# Redesigning a minibinder against thioredoxin

The target was thioredoxin from Eubacteriales.

Target sequence: MSLKELFESGYSFEQEFYKSELAYQEKAKDYRDIMKITKYTIEKIKSIDKEINILGFSELWCPDCQINLTVIDYITKLNPKIRLKLQSREGHEDIIKEHSDNGRVKIPIFIYLDSNFEKFGSFIEFPSNVRDVEFGDNQVEKIKTKKLYRKGSYMEQTIIDFLNSLE

Starting binder: MDEIEEILEKLIKKMRKKMREDKEELEEEIEKSEDIDEDEIEEIYEMMEEEFEDYLEMIIDAVEGIKHNPDDKDGILDFIDYILDRFLR

Here is the predicted structure of the unmutated complex.
């Protein structure tokens, strides 16, 4: 199936959220409650004047999805020109591997598509600053960064990475 | 039931082995460093223990989820494999 077909047949954030176990819903809500996004970043999202279609392979039982799907849903609520559709990981392993950086099935993956459904960017598993540390060789830095990430300290970076892909 | 508990026991053993190996690697890194103070070292060990406990809690919760939702067993096992792969990395 094409990326366009996967997007058009995908389901909404609300469908994913409400079909998930209550415990996972609560974790996503907790992340939403602590999320802090600067006014500058909010205005940058609101100012986008072109259609953007985000195809996500994201499931709420995954801790990284609890963080980053929450962020992506938030930006779609800020600007209705930014749309989100989700597909399950199961049955889409080949597509996920194609967009992964090490040939492994990793979620969440968000594929950023323009109005013609042409890919212009993606998000793979972690925001860029966390990702850079995870692929590095400093064990102390990995531990400290991972702790801050799991506490939600880098939720805005996910949006900044998205904005950077537009440039 | 015994199969599920056996799986959990094996997973915890793998996680404890990785934790020991990471601590040994960290100790070697600290011995080579001249500029890490004792308070920073203690914080790093606390972070490692907290991460271990976080991953362990996720795996235990998932295994208990199999007992409550046996029809979703394959999906829960995939989740456990994904989490374990992250921790063992």
């Amino acid at each position: 199936m094409s990326l366009k077909e996967l997007f058009e047949s995908g389901y909404s954030f609300e469908q994913e959220f409400y079909k998930s176990e209550l415990a996972y819903q609560e974790k996503a809500k907790d992340y939403r409650d602590i999320m802090k996004i600067t006014k500058y970043t909010i205005e940058k999202i609101k100012s986008i004047d072109k259609e953007i279609n985000i195809l996500g392979f994201s499931e709420l039982w995954c801790p990284d999805c609890q963080i980053n799907l929450t962020v992506i849903d938030y930006i779609t609520k800020l600007n209705p020109k930014i749309r989100l559709k989700l597909q399950s990981r199961e049955g889409h392993e080949d597509i996920i591997k194609e967009h992964s950086d090490n040939g492994r099935v990793k979620i969440p993956i968000f594929i950023y598509l323009d109005s013609n459904f042409e890919k212009f960017g993606s998000f793979i598993e972690f925001p860029s600053n966390v990702r850079d540390v995870e692929f590095g060789d400093n064990q102390v830095e990995k531990i400290k960064t991972k702790k801050l990430y799991r506490k939600g300290s880098y939720m805005e970076q996910t949006i900044i990475d998205f904005l950077n892909s537009l440039e | 039931m015994d199969e599920i508990e056996e799986i959990l026991e094996k997973l915890i053993k793998k996680m404890r082995k990785k934790m020991r190996e990471d601590k040994e690697e960290l100790e070697e890194e600290i011995e080579k460093s001249e500029d890490i103070d004792e308070d920073e070292i203690e914080e790093i060990y606390e972070m490692m223990e907290e991460e271990f406990e976080d991953y362990l809690e996720m795996i235990i919760d998932a295994v208990e989820g199999i007992k409550h939702n046996p029809d979703d067993k394959d999906g829960i096992l995939d989740f456990i494999d994904y989490i374990l792969d992250r921790f063992l990395r």

Nothing here was measured experimentally; all structures and binding effects were predicted by computation.

## 1. F79M

Binder F79, on helix 3, rested against target W61. Swapping it for methionine left predicted binding about the same, so the starting design remained the template. Methionine also reached W61, suggesting that this contact did not require an aromatic ring.

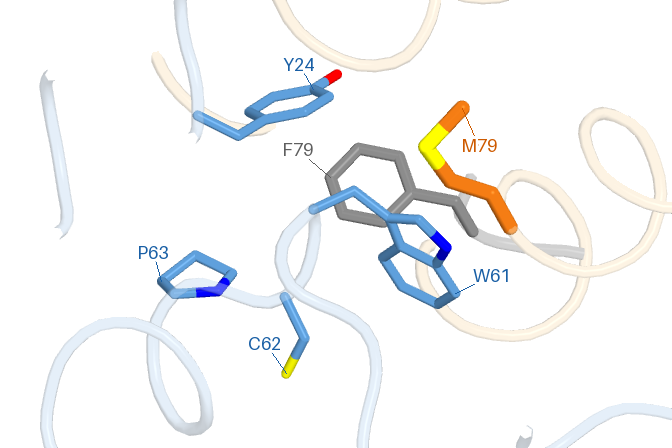
The F79M swap, with the old side chain in gray, the new one in orange, and target Y24, W61, C62 and P63 in blue. Dashes in these pictures mark polar contacts in a single prediction; the text follows the consensus of the predictions, so the two can differ.

## 2. E25L

On binder helix 1, E25 had no steady partner. The leucine mutant was predicted to bind better and became the template. L25 only grazed target Q139, but binder L26 gained contact with target I143, while binder E29 met target Q139 and hydrogen-bonded to the V140 backbone. The benefit probably came from seating this stretch of helix more closely.

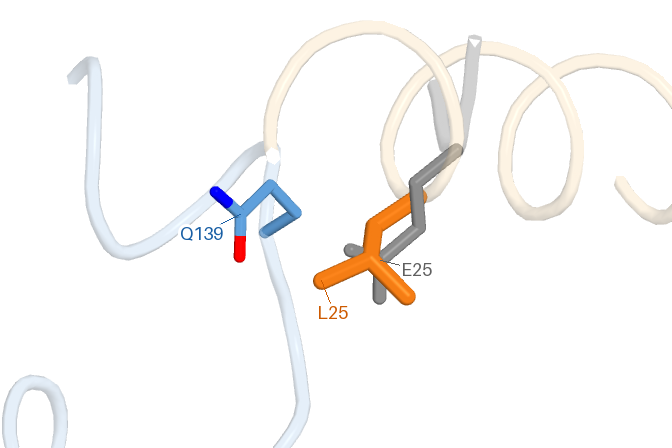
The E25L swap beside target Q139.

## 3. L26F

Binder L26, which leaned on target I143, was changed to phenylalanine. The predicted effect was negative, and leucine stayed. The ring touched target V140 and I143, but binder E29 lost contact with target N138 and Q139, including a backbone hydrogen bond. The extra bulk may have displaced E29.

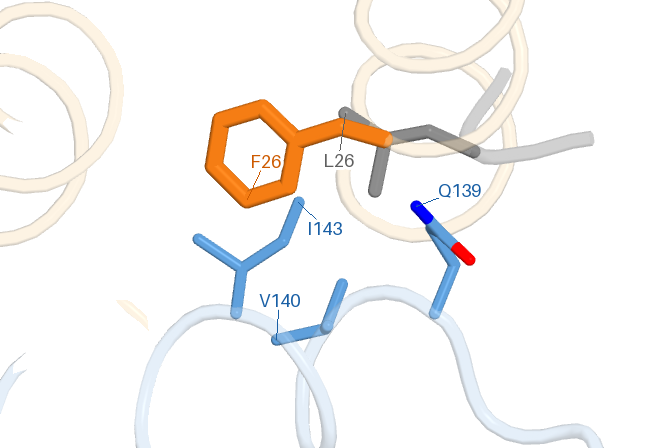
The L26F swap with target Q139, V140 and I143.

## 4. E51Y and R86N

This mutant replaced two salt-bridging binder residues: E51 on helix 2 paired with target K146, and R86 on helix 3 paired with target D64 while lying against F126. It was predicted to bind far worse and was dropped. The binder could not be placed reliably. Removing both charge pairs was a plausible cause, though their shares could not be separated.

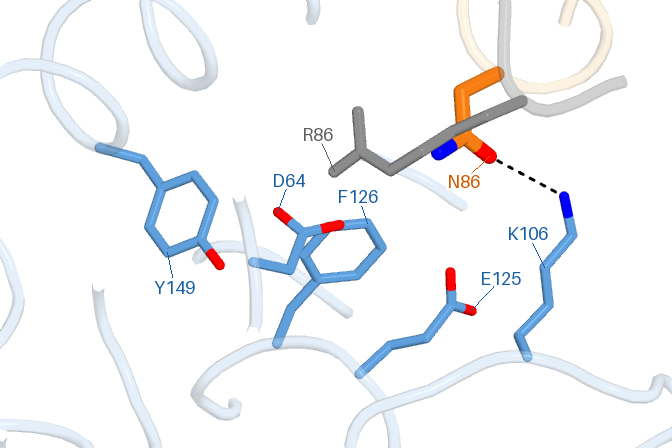
The R86N swap with target D64, K106, E125, F126 and Y149.

## 5. L26M

Methionine took the place of binder L26, next to target I143. The swap was expected to reduce affinity and was not kept. M26 reached target Q139, V140 and I143, yet binder E29 lost its hydrogen bonds to the target backbone. As with phenylalanine, broader contact here seemed to come at E29's expense.

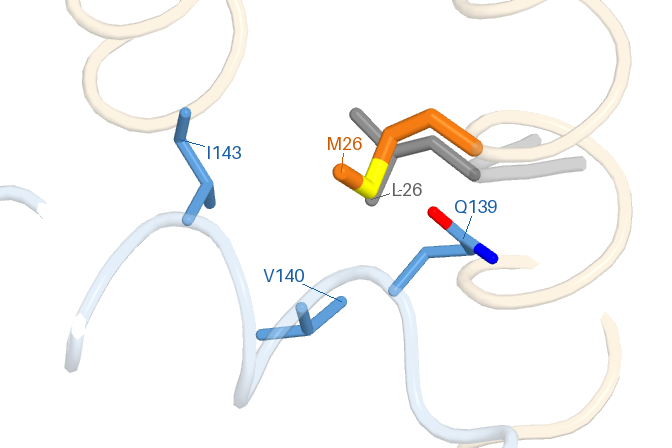
The L26M swap with target Q139, V140 and I143.

## 6. D35G

D35 lay in a binder loop without a lasting target contact. Glycine made no appreciable difference to predicted binding, and the template stood. It found no partner either, consistent with a position outside the interface.

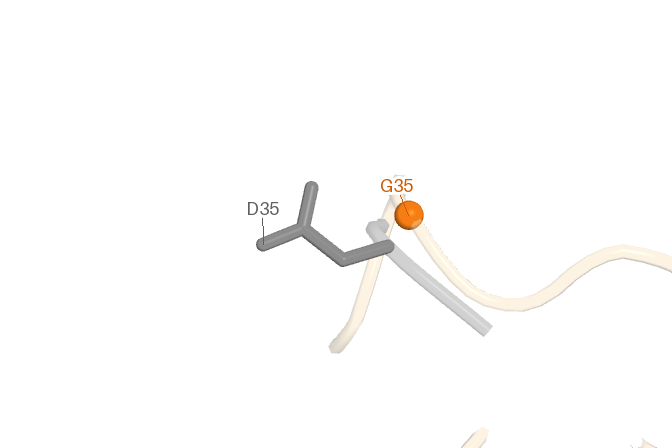
The D35G swap, with no target residue close enough to draw.

## 7. Y82R and R89E

Binder Y82, on helix 3, touched target W61, C62 and K106 and hydrogen-bonded to the I107 backbone; the binder's terminal R89 sat near the like charge of target R104. Together, the swaps had a negative predicted effect, and neither was retained. Binder R82 paired with target E59 and still touched W61, but approached the positive target R89. Binder E89 paired with target K106 but neared E125. Each new salt bridge thus brought a possible repulsion, and the tyrosine's fit was probably missed.

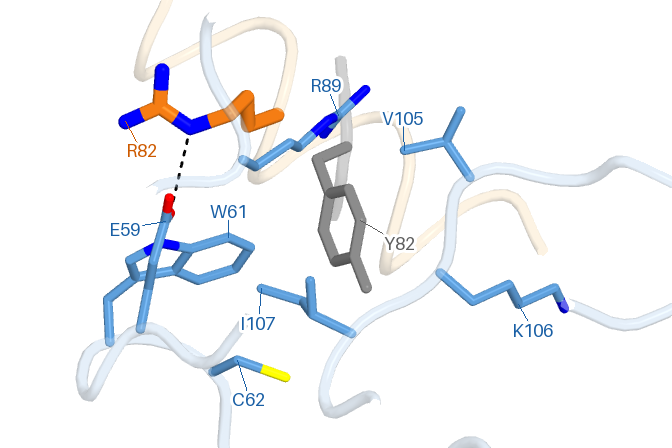
The Y82R swap with target residues including E59, W61, C62, R89 and I107.

## 8. D78Q

Binder D78, on helix 3, formed a salt bridge with target R89. Replacing it with glutamine was expected to enhance affinity, and this mutant became the template. Q78 lay against target R89 and E90, and binder M58 picked up target P63, although binder Y82 lost its backbone hydrogen bond. A longer, neutral side chain may have suited the adjacent opposite charges better than an acid did.

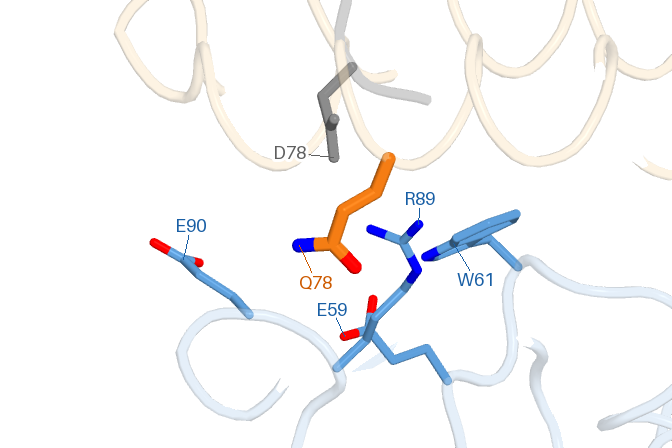
The D78Q swap with target E59, W61, R89 and E90.

## 9. D54K

This swap reversed the charge of binder D54, on helix 2, which just brushed target R150. The predicted effect was strongly negative, so aspartate stayed. No dependable bound arrangement emerged, leaving repulsion between the lysine and target R150 as a reasonable guess.

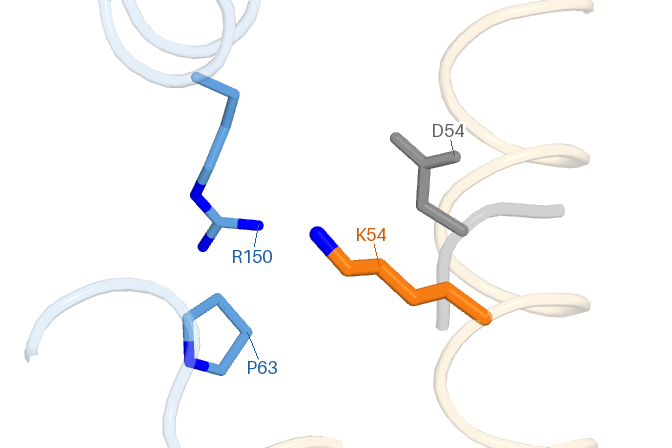
The D54K swap with target P63 and R150.

## 10. Y82F and R89E

In the template, binder Y82 covered target W61, C62 and P63 and hydrogen-bonded to D64, while binder R89 now paired with target E134. The double mutant was predicted to bind worse and was set aside. Phenylalanine preserved the packing but lacked the hydroxyl for target D64, and binder E89 had no stable partner. Either lost polar contact could have been responsible.

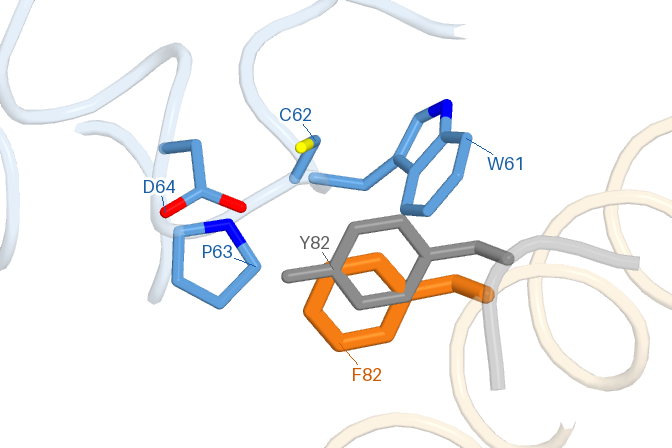
The Y82F swap with target W61, C62, P63 and D64.

## 11. E40S and F79W

Binder E40, on helix 2, made a salt bridge with target K144, and binder F79 touched target W61. Swapping both was expected to reduce affinity sharply, and the template was unchanged. Serine lost hold of the target, while the new tryptophan still met W61. The missing bridge, the larger ring or both may have caused the decline.

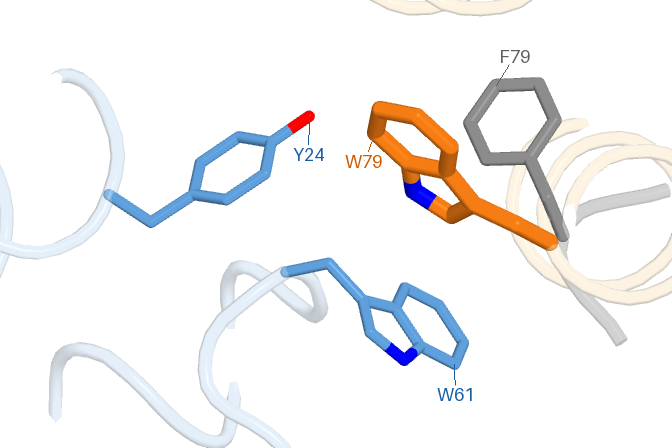
The F79W swap with target Y24 and W61.

## 12. E29R

Arginine replaced binder E29, which nestled against target N138 and Q139 and hydrogen-bonded to the backbone of Q139 and V140. The mutant was predicted to bind worse and was discarded. R29 found a salt bridge with target D137 and touched N138 and V140, but the backbone bonds disappeared. Exposed amides at the start of a helix favor an acceptor such as glutamate, which likely explained the preference.

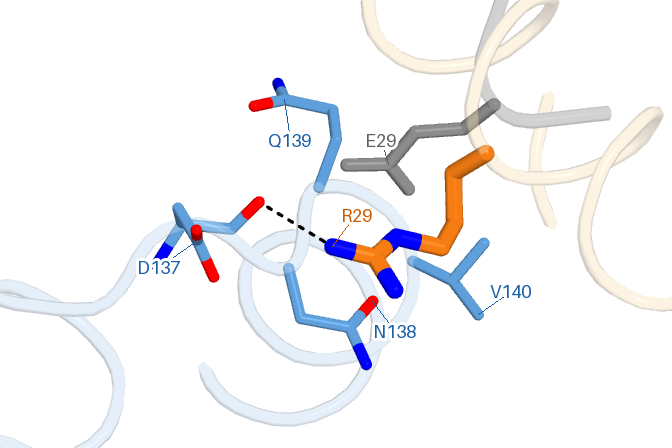
The E29R swap with target D137, N138, Q139 and V140.

## 13. E51K

Binder E51, the salt-bridge partner of target K146, became lysine. The predicted effect was large and negative, and glutamate was retained. The complex could not be modelled with confidence. Both mutants lacking this acid fared badly, pointing to a need for negative charge opposite target K146.

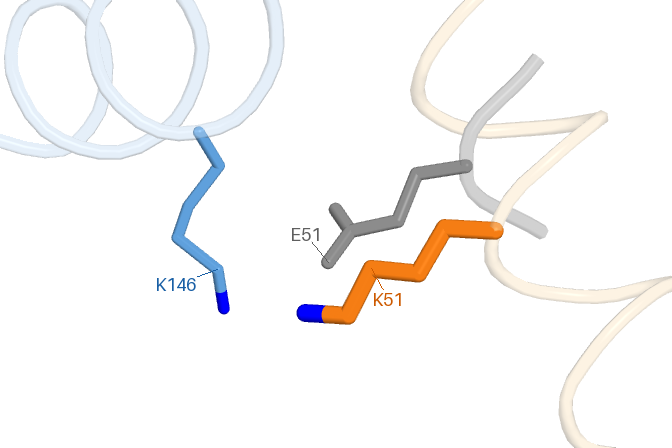
The E51K swap beside target K146.

## 14. R89N

The binder's R89, paired with target E134, was shortened to asparagine. This was expected to reduce affinity, so arginine remained. N89 only skimmed target R104, and binder Q78 lost contact with target R89. Asparagine presumably lacked the reach and charge to engage E134.

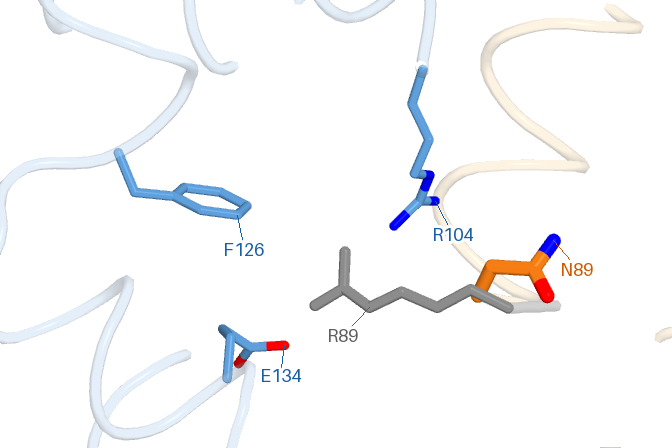
The R89N swap with target R104, F126 and E134.

## 15. F79V

Binder F79, still against target W61, was swapped for valine. The predicted effect was positive, and V79 entered the template. Valine kept the W61 contact, while binder D54 gained a salt bridge to target R150 and binder Q78 a hydrogen bond to target R89. A compact side chain may have let the helices settle in a way that methionine and the aromatic rings did not.

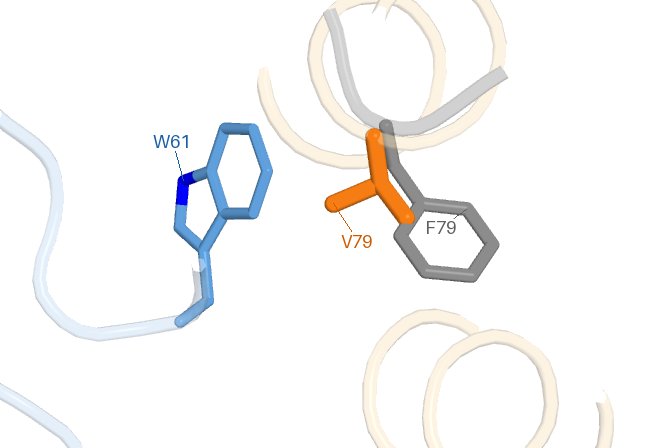
The F79V swap beside target W61.

## 16. G65Q and D85G

Binder G65, on helix 2, scarcely reached target E21; binder D85, on helix 3, bridged to target R104 but lay near the acidic E125. With both swaps the design was predicted to bind better, and it became the template. Q65 and G85 made only glancing contact with target E21 and R104, respectively, so the new contacts did not explain the gain. Relief of repulsion at 85 or a steadier helix at 65 might have contributed, but neither swap was tried alone.

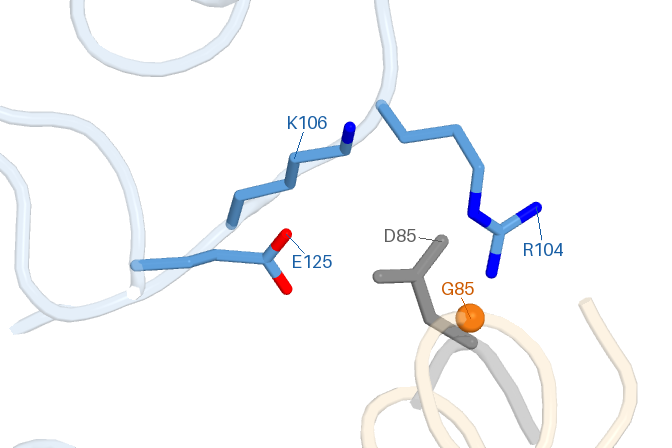
The D85G swap with target R104, K106 and E125.

## 17. E42K and K67L

Neither E42 nor K67, both on binder helix 2, engaged the target consistently. Predicted affinity was essentially unchanged by the swaps, which were not carried forward. The new side chains also lacked partners, probably explaining the indifference.

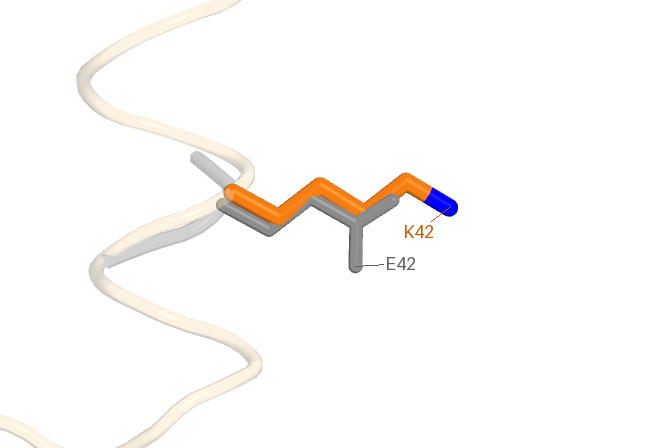
The E42K swap, with no target residue near enough to show.

## The resulting design and the target's preferences

The best design was mutant 16, carrying E25L, G65Q, D78Q, F79V and D85G. It was predicted to bind far better than the starting binder, with a confidently modelled interface.

Final binder: MDEIEEILEKLIKKMRKKMREDKELLEEEIEKSEDIDEDEIEEIYEMMEEEFEDYLEMIIDAVEQIKHNPDDKDGILQVIDYILGRFLR

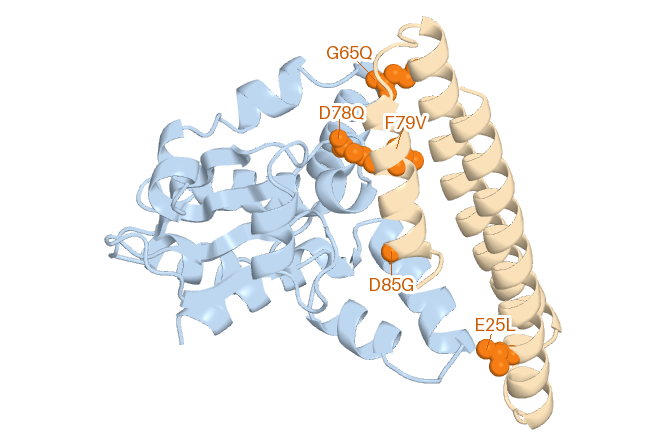
The final complex, with the target in pale blue, the binder in pale orange and side chains that differ from the start as orange spheres.

Along the target helix running from Q139 to R150, the predictions favored hydrophobic packing bordered by acids. Binder L26, I44, M47 and M48 gathered around target I143, with binder L25 against target Q139 and binder E29 accepting backbone hydrogen bonds. Binder E40, E50, E51 and D54 paired with target K144, K147, K146 and R150, respectively.

Around target W61 to D64, the favored binder residues were tyrosine at 82, for its ring and hydroxyl, a small hydrophobe at 79 and neutral glutamine at 78. Binder R86 paired with target D64, and binder R89 with target E125 and E134. The case for Y82 and R86 rested on contacts and double mutants, and Q65 and G85 were favored only as a pair.

The predictions argued against positive charge at binder positions 29, 51 and 54, phenylalanine or methionine at 26, and removal of the terminal arginine. They tended to favor swaps that preserved the backbone hydrogen bonds of binder E29 and the acids facing the target's basic helix.